The target was the FeoC-like transcriptional regulator from Cohaesibacter.

Target sequence: MILSDVNRYLRERGRANTSDIATHFGVAPEAVEGMLQMLEARGRVRALPAETSPCGSSCCNCSISKCSSQMWETMQRH

Starting binder sequence: SNPEENLSLDELADRLEERFDRIIDRKVRKHGKKAKHILQVAAVRIMKRFQRRFMRRAKTASNKRLARLIDILIRRFDRRLNRILAAA

Modelled complex:
Amino acid sequence: MILSDVNRYLRERGRANTSDIATHFGVAPEAVEGMLQMLEARGRVRALPAETSPCGSSCCNCSISKCSSQMWETMQRH
Amino acid sequence: SNPEENLSLDELADRLEERFDRIIDRKVRKHGKKAKHILQVAAVRIMKRFQRRFMRRAKTASNKRLARLIDILIRRFDRRLNRILAAA
């Protein structure tokens, strides 16, 4: 159950970017981003502001693939 | 008016699952089971669309049961996709 596993992965780590999750589960990054957006709509996770992103704020407005990896954090307690 | 608005949540969920299955089956026939990432993206897009539809209905009804039903449907769709990809 991929969606539940993604939620659990974030609860265990606190934070992860889309890239890390995609690599861990062997799932397309686009699918992982969609799953994270579904979890966000339900209040389970949130997208982190650019100031906490490893990418840096100015880079995230580009079409560079490295900046497309959004950092996410859990809203749920362990 | 709209027959889907008159259905119970369980019947609506069943009809949406049937639609999900038809779309995924079409993608499997078109791209094969080895098109894993295409199937994953398609499945997530369908689940997002269903979640938005159910959440709109939940707000209208202020129905916490509907929110729980959405959670169940997402798990069922995810499980079904895992089965399709594992069978490849």

All structures described here are computed models of the binder–target complex, and every outcome is a prediction drawn from them, not a measurement.

## Mutant 1: D25A/H37N

Binder Asp25, in helix 1, had no stable contact with the target, while His37, in helix 2, rested against target Ala28. The mutant ranked higher than the starting design and became the parent sequence. Asn37 kept the Ala28 contact, and Ala25 made none. The smaller amide may have fitted this target loop better, or alanine may have stabilized helix 1; the two effects could not be separated.

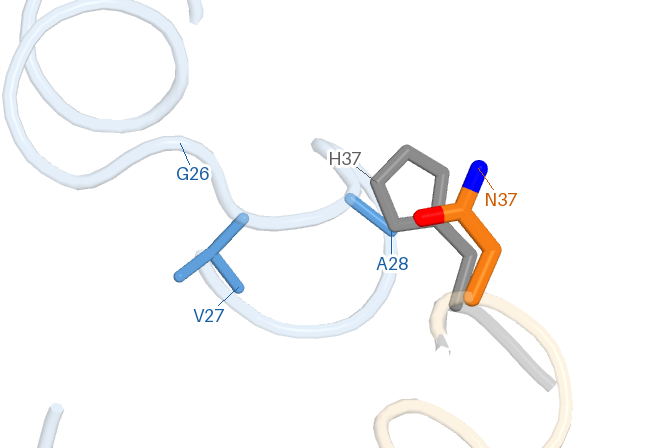
H37N beside target Gly26, Val27 and Ala28, with the old side chain in gray, the new one in orange and target residues in blue. Throughout, dashed lines are the polar contacts of just the one model drawn; the text follows the consensus of the predictions, so the two can differ.

## Mutant 2: I74L/D78M

In binder helix 3, Ile74 packed against target Leu3 and Met38, and Asp78 lay against target Met1 and Ile2, hydrogen-bonding to the Ile2 backbone. By the score, the mutant was far inferior to the parent sequence. No reliable binding pose emerged. Methionine cannot reproduce a carboxylate's hydrogen bonding to backbone amides, a plausible cause, although Leu74 may have contributed.

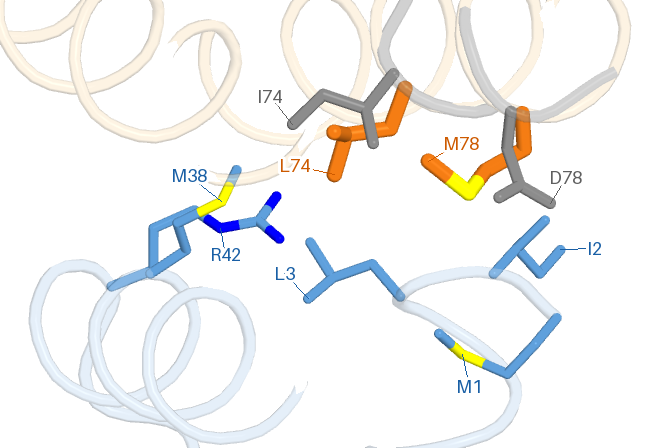
I74L/D78M overlaid on the parent's pose, with target Met1, Ile2, Leu3, Met38 and Arg42.

## Mutant 3: Q51F/I70E

Binder Gln51, in helix 2, packed against target Met38 and Arg42, hydrogen-bonding to the backbone of the former and to the latter. Ile70, in helix 3, only grazed that arginine. The mutant ranked much lower, and its placement on the target was uncertain. Phenylalanine offers neither of the glutamine's hydrogen bonds, and a glutamate near target Arg42 apparently did not compensate.

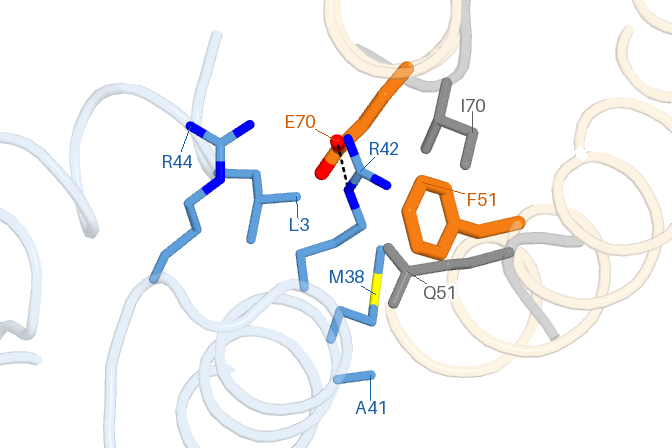
Q51F/I70E with target Leu3, Met38, Ala41, Arg42 and Arg44.

## Mutant 4: V41A/D78E

Binder Val41, in helix 2, lightly brushed target Ala28, Glu30 and Ala31, while Asp78 held target Met1 and Ile2. This pair proved inferior by the score and yielded no dependable pose. Glutamate preserved the charge but may have reached too far for the backbone hydrogen bond; alternatively, alanine may have left a gap.

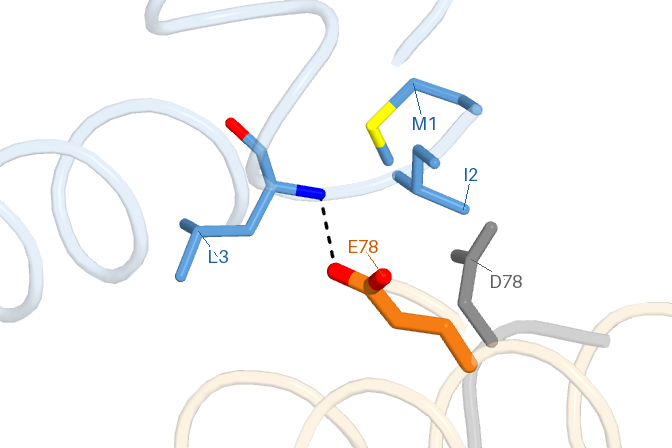
D78E with target Met1, Ile2 and Leu3.

## Mutant 5: Q51F/I74A

These mutations replaced binder Gln51, which bonded to target Met38 and Arg42, and Ile74, which covered target Leu3 and Met38. The mutant ranked far below the parent sequence and could not be placed with confidence. A second setback involving Phe51 cast suspicion on that residue, but alanine also removed hydrophobic bulk from the same patch.

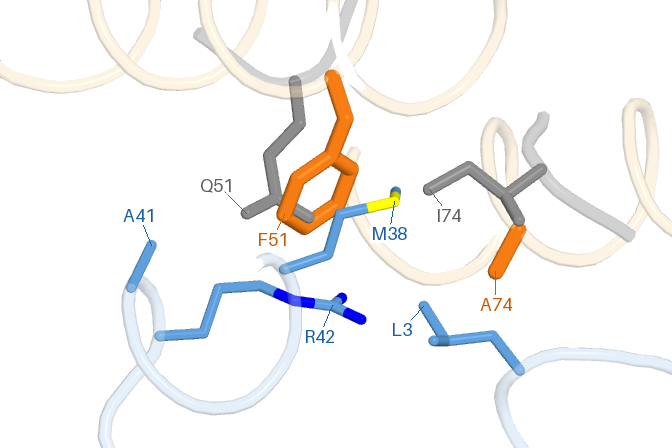
Q51F/I74A superimposed on the parent's pose, with target Leu3, Met38, Ala41 and Arg42.

## Mutant 6: N37Q/V41R

One turn apart on binder helix 2, Asn37 touched target Ala28, and Val41 skimmed target Ala28, Glu30 and Ala31. The result was greatly inferior by the score, with no trustworthy pose. Although arginine could in principle pair with target Glu30, both replacements were longer and may have crowded this close approach.

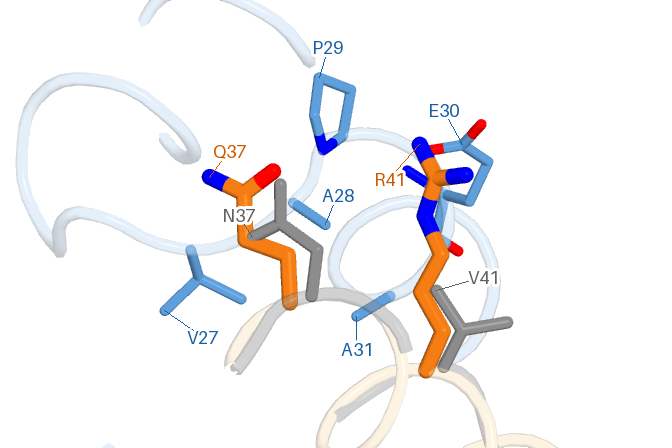
N37Q/V41R overlaid on the parent's pose, with target Val27, Ala28, Pro29, Glu30 and Ala31.

## Mutant 7: M47Q/K48R/A61G/I74H

Binder Met47, Lys48 and Ile74 all packed against target Met38. Lys48 also touched target Gly34 and hydrogen-bonded to Gln37, Ile74 also reached target Leu3, and the binder's loop residue Ala61 had no lasting contact. The mutant ranked about level with the parent sequence, which was retained.

Gln47 and Arg48 still lay against target Met38, and Arg48 kept the bond to Gln37. His74 touched only target Leu3, while binder Ala67 gained a backbone hydrogen bond to target Arg42. Long polar side chains can pack through their aliphatic portions, which may explain the tolerance.

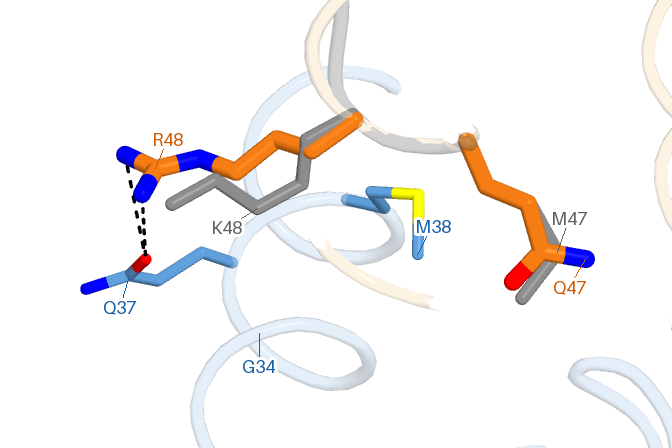
M47Q/K48R with target Gly34, Gln37 and Met38.

## Mutant 8: V44E/I74Y

Binder Val44, in helix 2, sat against target Ala31, Gly34 and Met35, and Ile74 against target Leu3 and Met38. The mutant ranked much lower, and modeling found no convincing pose. Burying a carboxylate against a nonpolar surface was probably costly, although the bulky tyrosine could also have interfered.

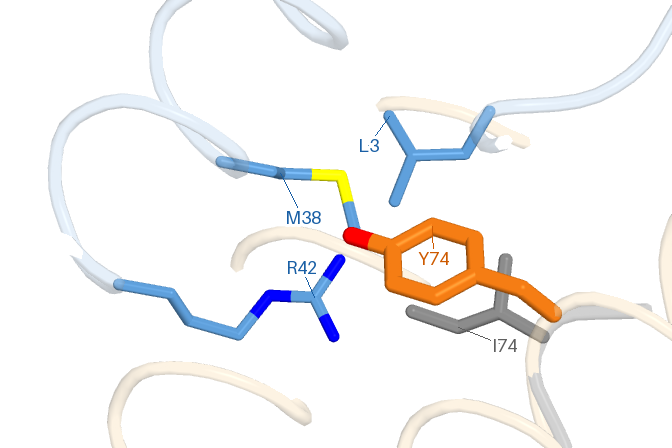
I74Y superimposed on the parent's pose, with target Leu3, Met38 and Arg42.

## Mutant 9: V41W

Binder Val41, only marginally in contact with target Ala28, Glu30 and Ala31, was changed alone. Tryptophan was far inferior by the score and left the pose unresolved. The valine's light contact apparently did not signal spare room: an indole ring probably held the helices apart, consistent with the earlier result involving arginine here.

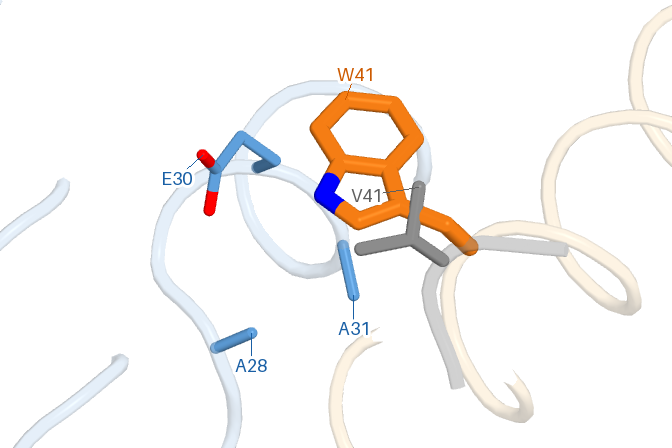
V41W overlaid on the parent's pose, with target Ala28, Glu30 and Ala31.

## Mutant 10: E17I/N63S

Neither binder Glu17, in helix 1, nor Asn63, in helix 3, contacted the target consistently. The mutant ranked higher and was adopted as the parent sequence. Both new residues stayed off the interface, but binder Val41 now packed against target Glu30. An indirect effect on the helical bundle was possible, though direct contacts did not explain the gain.

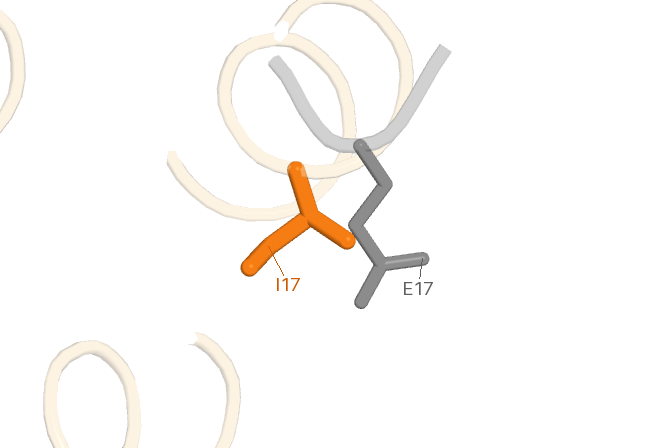
E17I, with no target residue near enough to be drawn.

## Mutant 11: I23K/N37H/Q40E/K64R

In binder helix 2, Asn37 grazed target Ala28 and Gln40 hydrogen-bonded to its backbone; binder Ile23 and Lys64 had no stable target contacts. The combination was inferior to the parent sequence by the score.

His37 packed against target Ala28, and Glu40 kept the backbone bond while touching target Val27. Binder Lys36 gained a bond to the target Gly26 backbone, and binder Ile74 met target Leu3. These added contacts left the decline unexplained; a charge beside nonpolar Val27, or a lysine disturbing the binder's own packing, may have outweighed them.

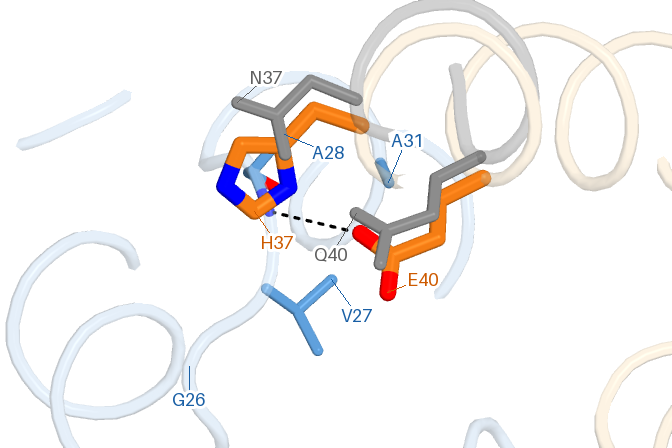
N37H/Q40E with target Gly26, Val27, Ala28 and Ala31.

## Mutant 12: K36A

Binder Lys36, in helix 2, had no persistent target contact in the parent sequence. Its replacement ranked far lower. Ala36 made no contact either, so the modeled interface gave no direct explanation. The lysine's bond to target Gly26 in the preceding mutant suggested that it might contribute intermittently.

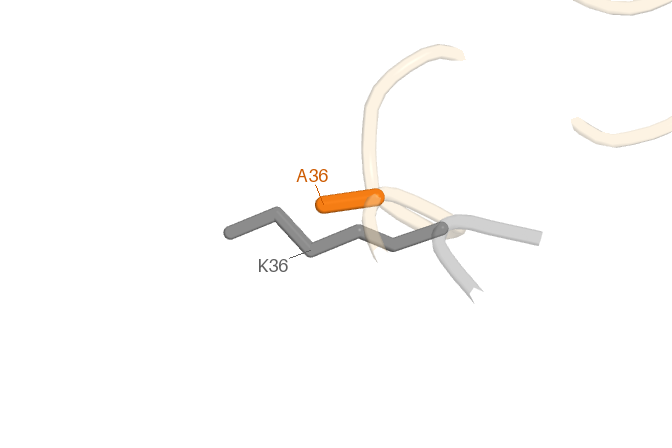
K36A, with no target residue within drawing range.

## Mutant 13: Q40L

Binder Gln40 formed a hydrogen bond with the backbone of target Ala28. Leucine was superior by the score, and this mutant became the parent sequence. Leu40 gave up the bond but packed against target Val27, Ala31 and Met35, a nonpolar patch that probably suited a hydrocarbon better than an amide or carboxylate. Elsewhere, binder Lys36 and Asp78 gained bonds to the backbones of target Gly26 and Ser4, respectively, and binder Lys48 packed against target Gln37.

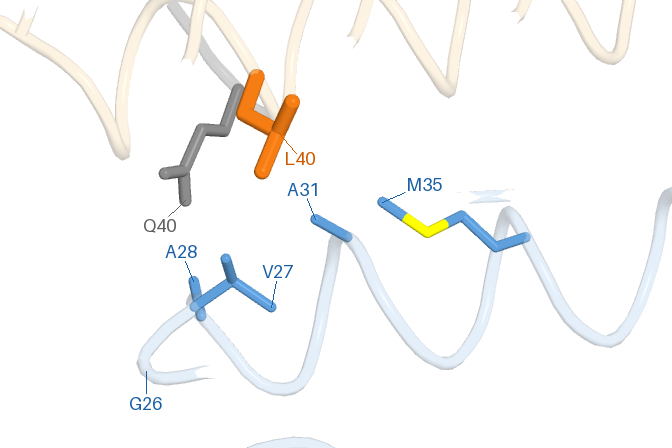
Q40L with target Gly26, Val27, Ala28, Ala31 and Met35.

## Mutant 14: Q51R

Binder Gln51 lay against target Met38 and hydrogen-bonded to its backbone. With arginine in its place, the design ranked much lower. Arg51 merely brushed target Ala41, and binder Lys36, Val41 and Val44 lost contacts with target Gly26, Ala31 and Met35, respectively. Binder Asn37 reached target Val27, but binder Arg75 came close to the like-charged target Arg42. The longer, cationic side chain seemed unable to take the glutamine's place, shifting the whole interface.

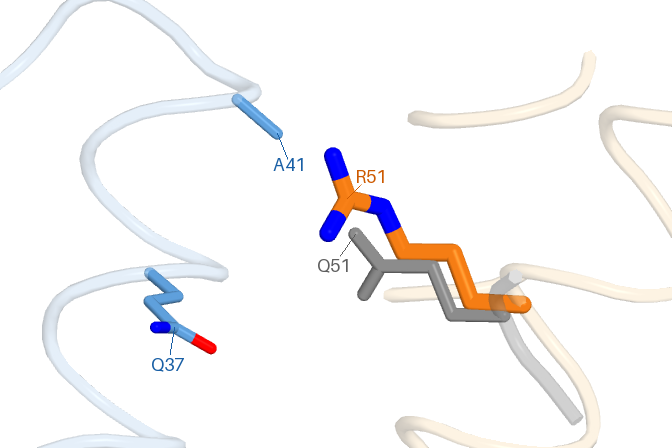
Q51R with target Gln37 and Ala41, the parent binder overlaid on the new pose.

## Mutant 15: V44I/K48M/Q51I/I74Q

Binder Val44 touched target Ala31, Gly34 and Met35, and Ile74 now rested on target Arg42. Binder Lys48 and Gln51 both packed against target Met38, hydrogen-bonding to target Gln37 and the Met38 backbone, respectively. By the score, this mutant was greatly inferior.

Ile44 and Met48 preserved their packing, and Gln74 added a bond to target Arg42. However, both helix 2 hydrogen bonds vanished, and Ile51 scarcely reached target Met38. Binder Asp78 also lost its bond to target Ser4, and binder Arg79 left target Met1. The missing polar anchors were a likely cause, though no mutation was isolated.

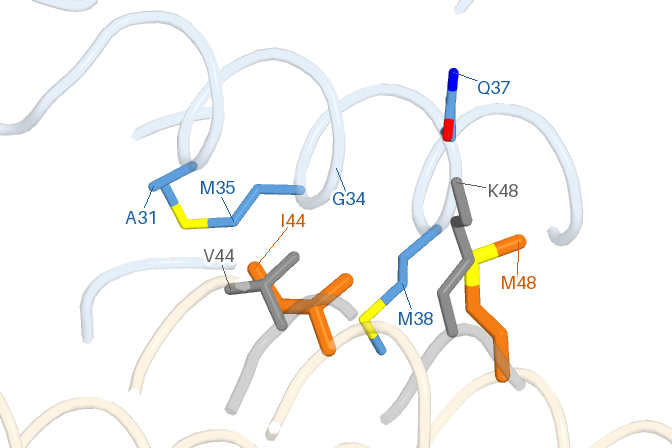
V44I/K48M with target Ala31, Gly34, Met35, Gln37 and Met38.

## Mutant 16: K30R/L39I

Binder Lys30, in helix 1, and Leu39, in helix 2, made no regular contact with the target. The mutant ranked lower than the parent sequence. Neither replacement reached the target, but the bond from binder Lys36 to target Gly26 disappeared, perhaps because the nearby end of helix 2 was repositioned.

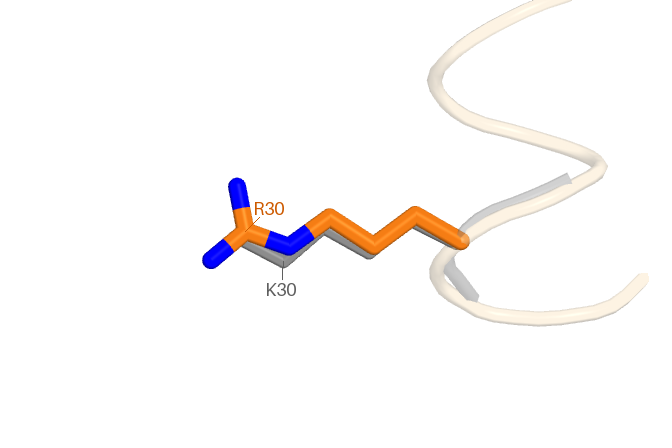
K30R, with no target residue close enough to appear.

## Mutant 17: L85W

Binder Leu85, near the end of helix 3, packed against target Ile2. The mutant was far inferior by the score. Trp85 kept that contact and added target Phe25 and Val27, while binder Val44 met target Met38 and binder Arg45 formed a salt bridge with target Glu30. Yet binder Lys36 and Gln51 lost their bonds to the target backbone, and binder Lys48 left target Met38. The large ring may have gained local packing by levering the binder out of register.

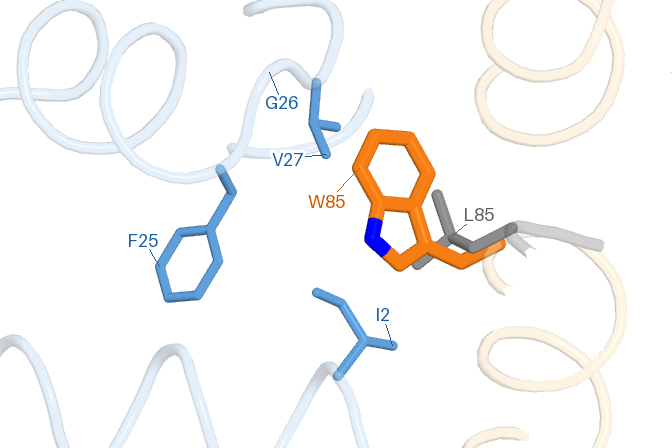
L85W with target Ile2, Phe25, Gly26 and Val27.

## Mutant 18: L40Y/K48R/N82D/L85M

Binder Leu40 covered target Val27, Ala31 and Met35, and Lys48 engaged target Gln37 and Met38. In binder helix 3, Asn82 and Leu85 touched target Met1 and Ile2, respectively. The mutant ranked far lower.

Tyr40 kept target Val27 but traded Ala31 and Met35 for Ile2, while Met85 had no stable contact. Binder Lys36, Val41 and Leu81 lost target Gly26, Ala31 and Ile2, respectively. Arg48 retained its partners and added target Gly34, Asp82 bonded to the target Met1 backbone, and binder Arg45 paired with target Glu30. These gains apparently could not offset the disrupted nonpolar packing.

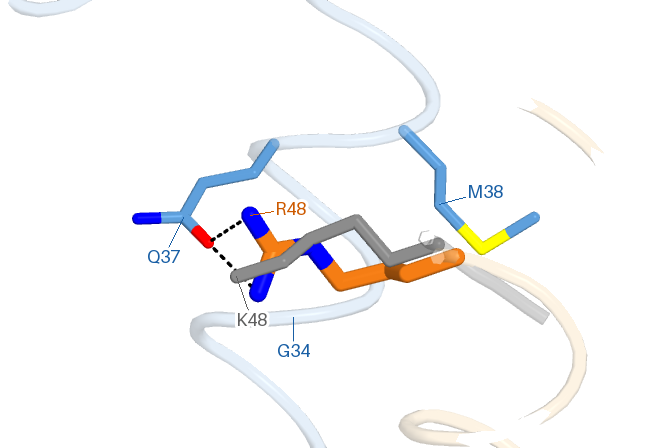
K48R with target Gly34, Gln37 and Met38.

## Mutant 19: N6Q/I23L/V28I/R57A

Binder Asn6, Ile23 and Val28, in helix 1, and Arg57, in helix 2, all lacked stable target contacts. The mutant was superior by the score and replaced the parent sequence. None of the new residues engaged the target, so contacts did not account for the gain; better internal packing or helix stability may have been responsible.

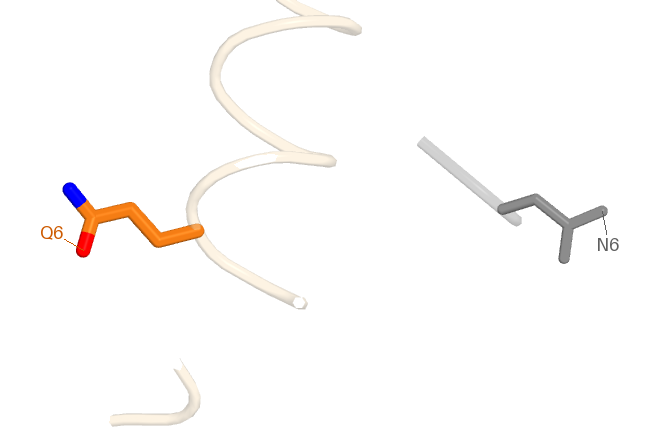
N6Q, with the parent binder overlaid on the new pose and no target residue near enough to be shown.

## Final design and target preferences

Mutant 19 was the best design overall, ranking far higher than the start with a confidently predicted interface. It carried N6Q/E17I/I23L/D25A/V28I/H37N/Q40L/R57A/N63S.

Final binder sequence: SNPEEQLSLDELADRLIERFDRLIARKIRKHGKKAKNILLVAAVRIMKRFQRRFMRAAKTASSKRLARLIDILIRRFDRRLNRILAAA

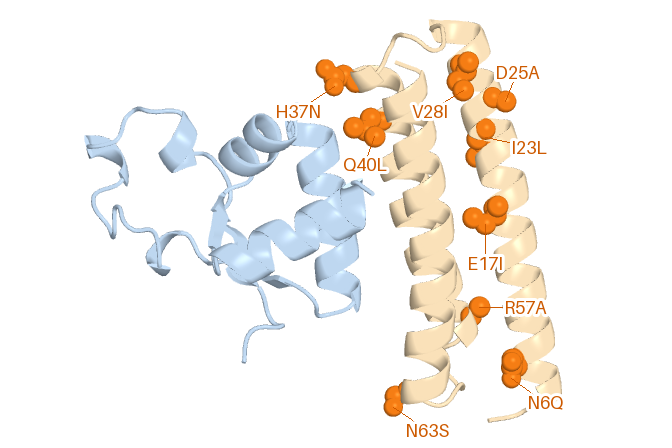
The final complex, with the target in pale blue, the binder in pale orange and side chains differing from the start as orange spheres.

The predictions favored compact aliphatic residues at binder positions 40, 41 and 44, covering target Val27, Glu30, Ala31, Gly34 and Met35. Leucine at 40 was the only gain traced to a single mutation. Polar anchors flanked this patch: binder Lys36 and Asn37 bonded to the backbones of target Gly26 and Ala28, binder Lys48 to target Gln37, and binder Gln51 to the backbone of target Met38. Binder Met47 and Met55 added packing against target Met38 and Ala41. Glutamine at 47 and arginine at 48 were tolerated in one combination.

On binder helix 3, the favored arrangement had Asp78 hydrogen-bonding to the backbone of target Ile2, Leu3 and Ser4, with binder Arg79, Leu81, Asn82 and Leu85 enclosing target Met1 and Ile2. Binder Asp71 formed a salt bridge with target Arg42, against which binder Ile70 and Ile74 packed.

The predictions argued against tryptophan at binder positions 41 and 85, arginine at 51 and alanine at 36. Less directly, they disfavored nonpolar residues at 51, a charge at 44 and replacement of Asp78. Extra contacts did not rescue mutants that lost these anchors or the close nonpolar fit, and even residues away from the interface changed the ranking in both directions.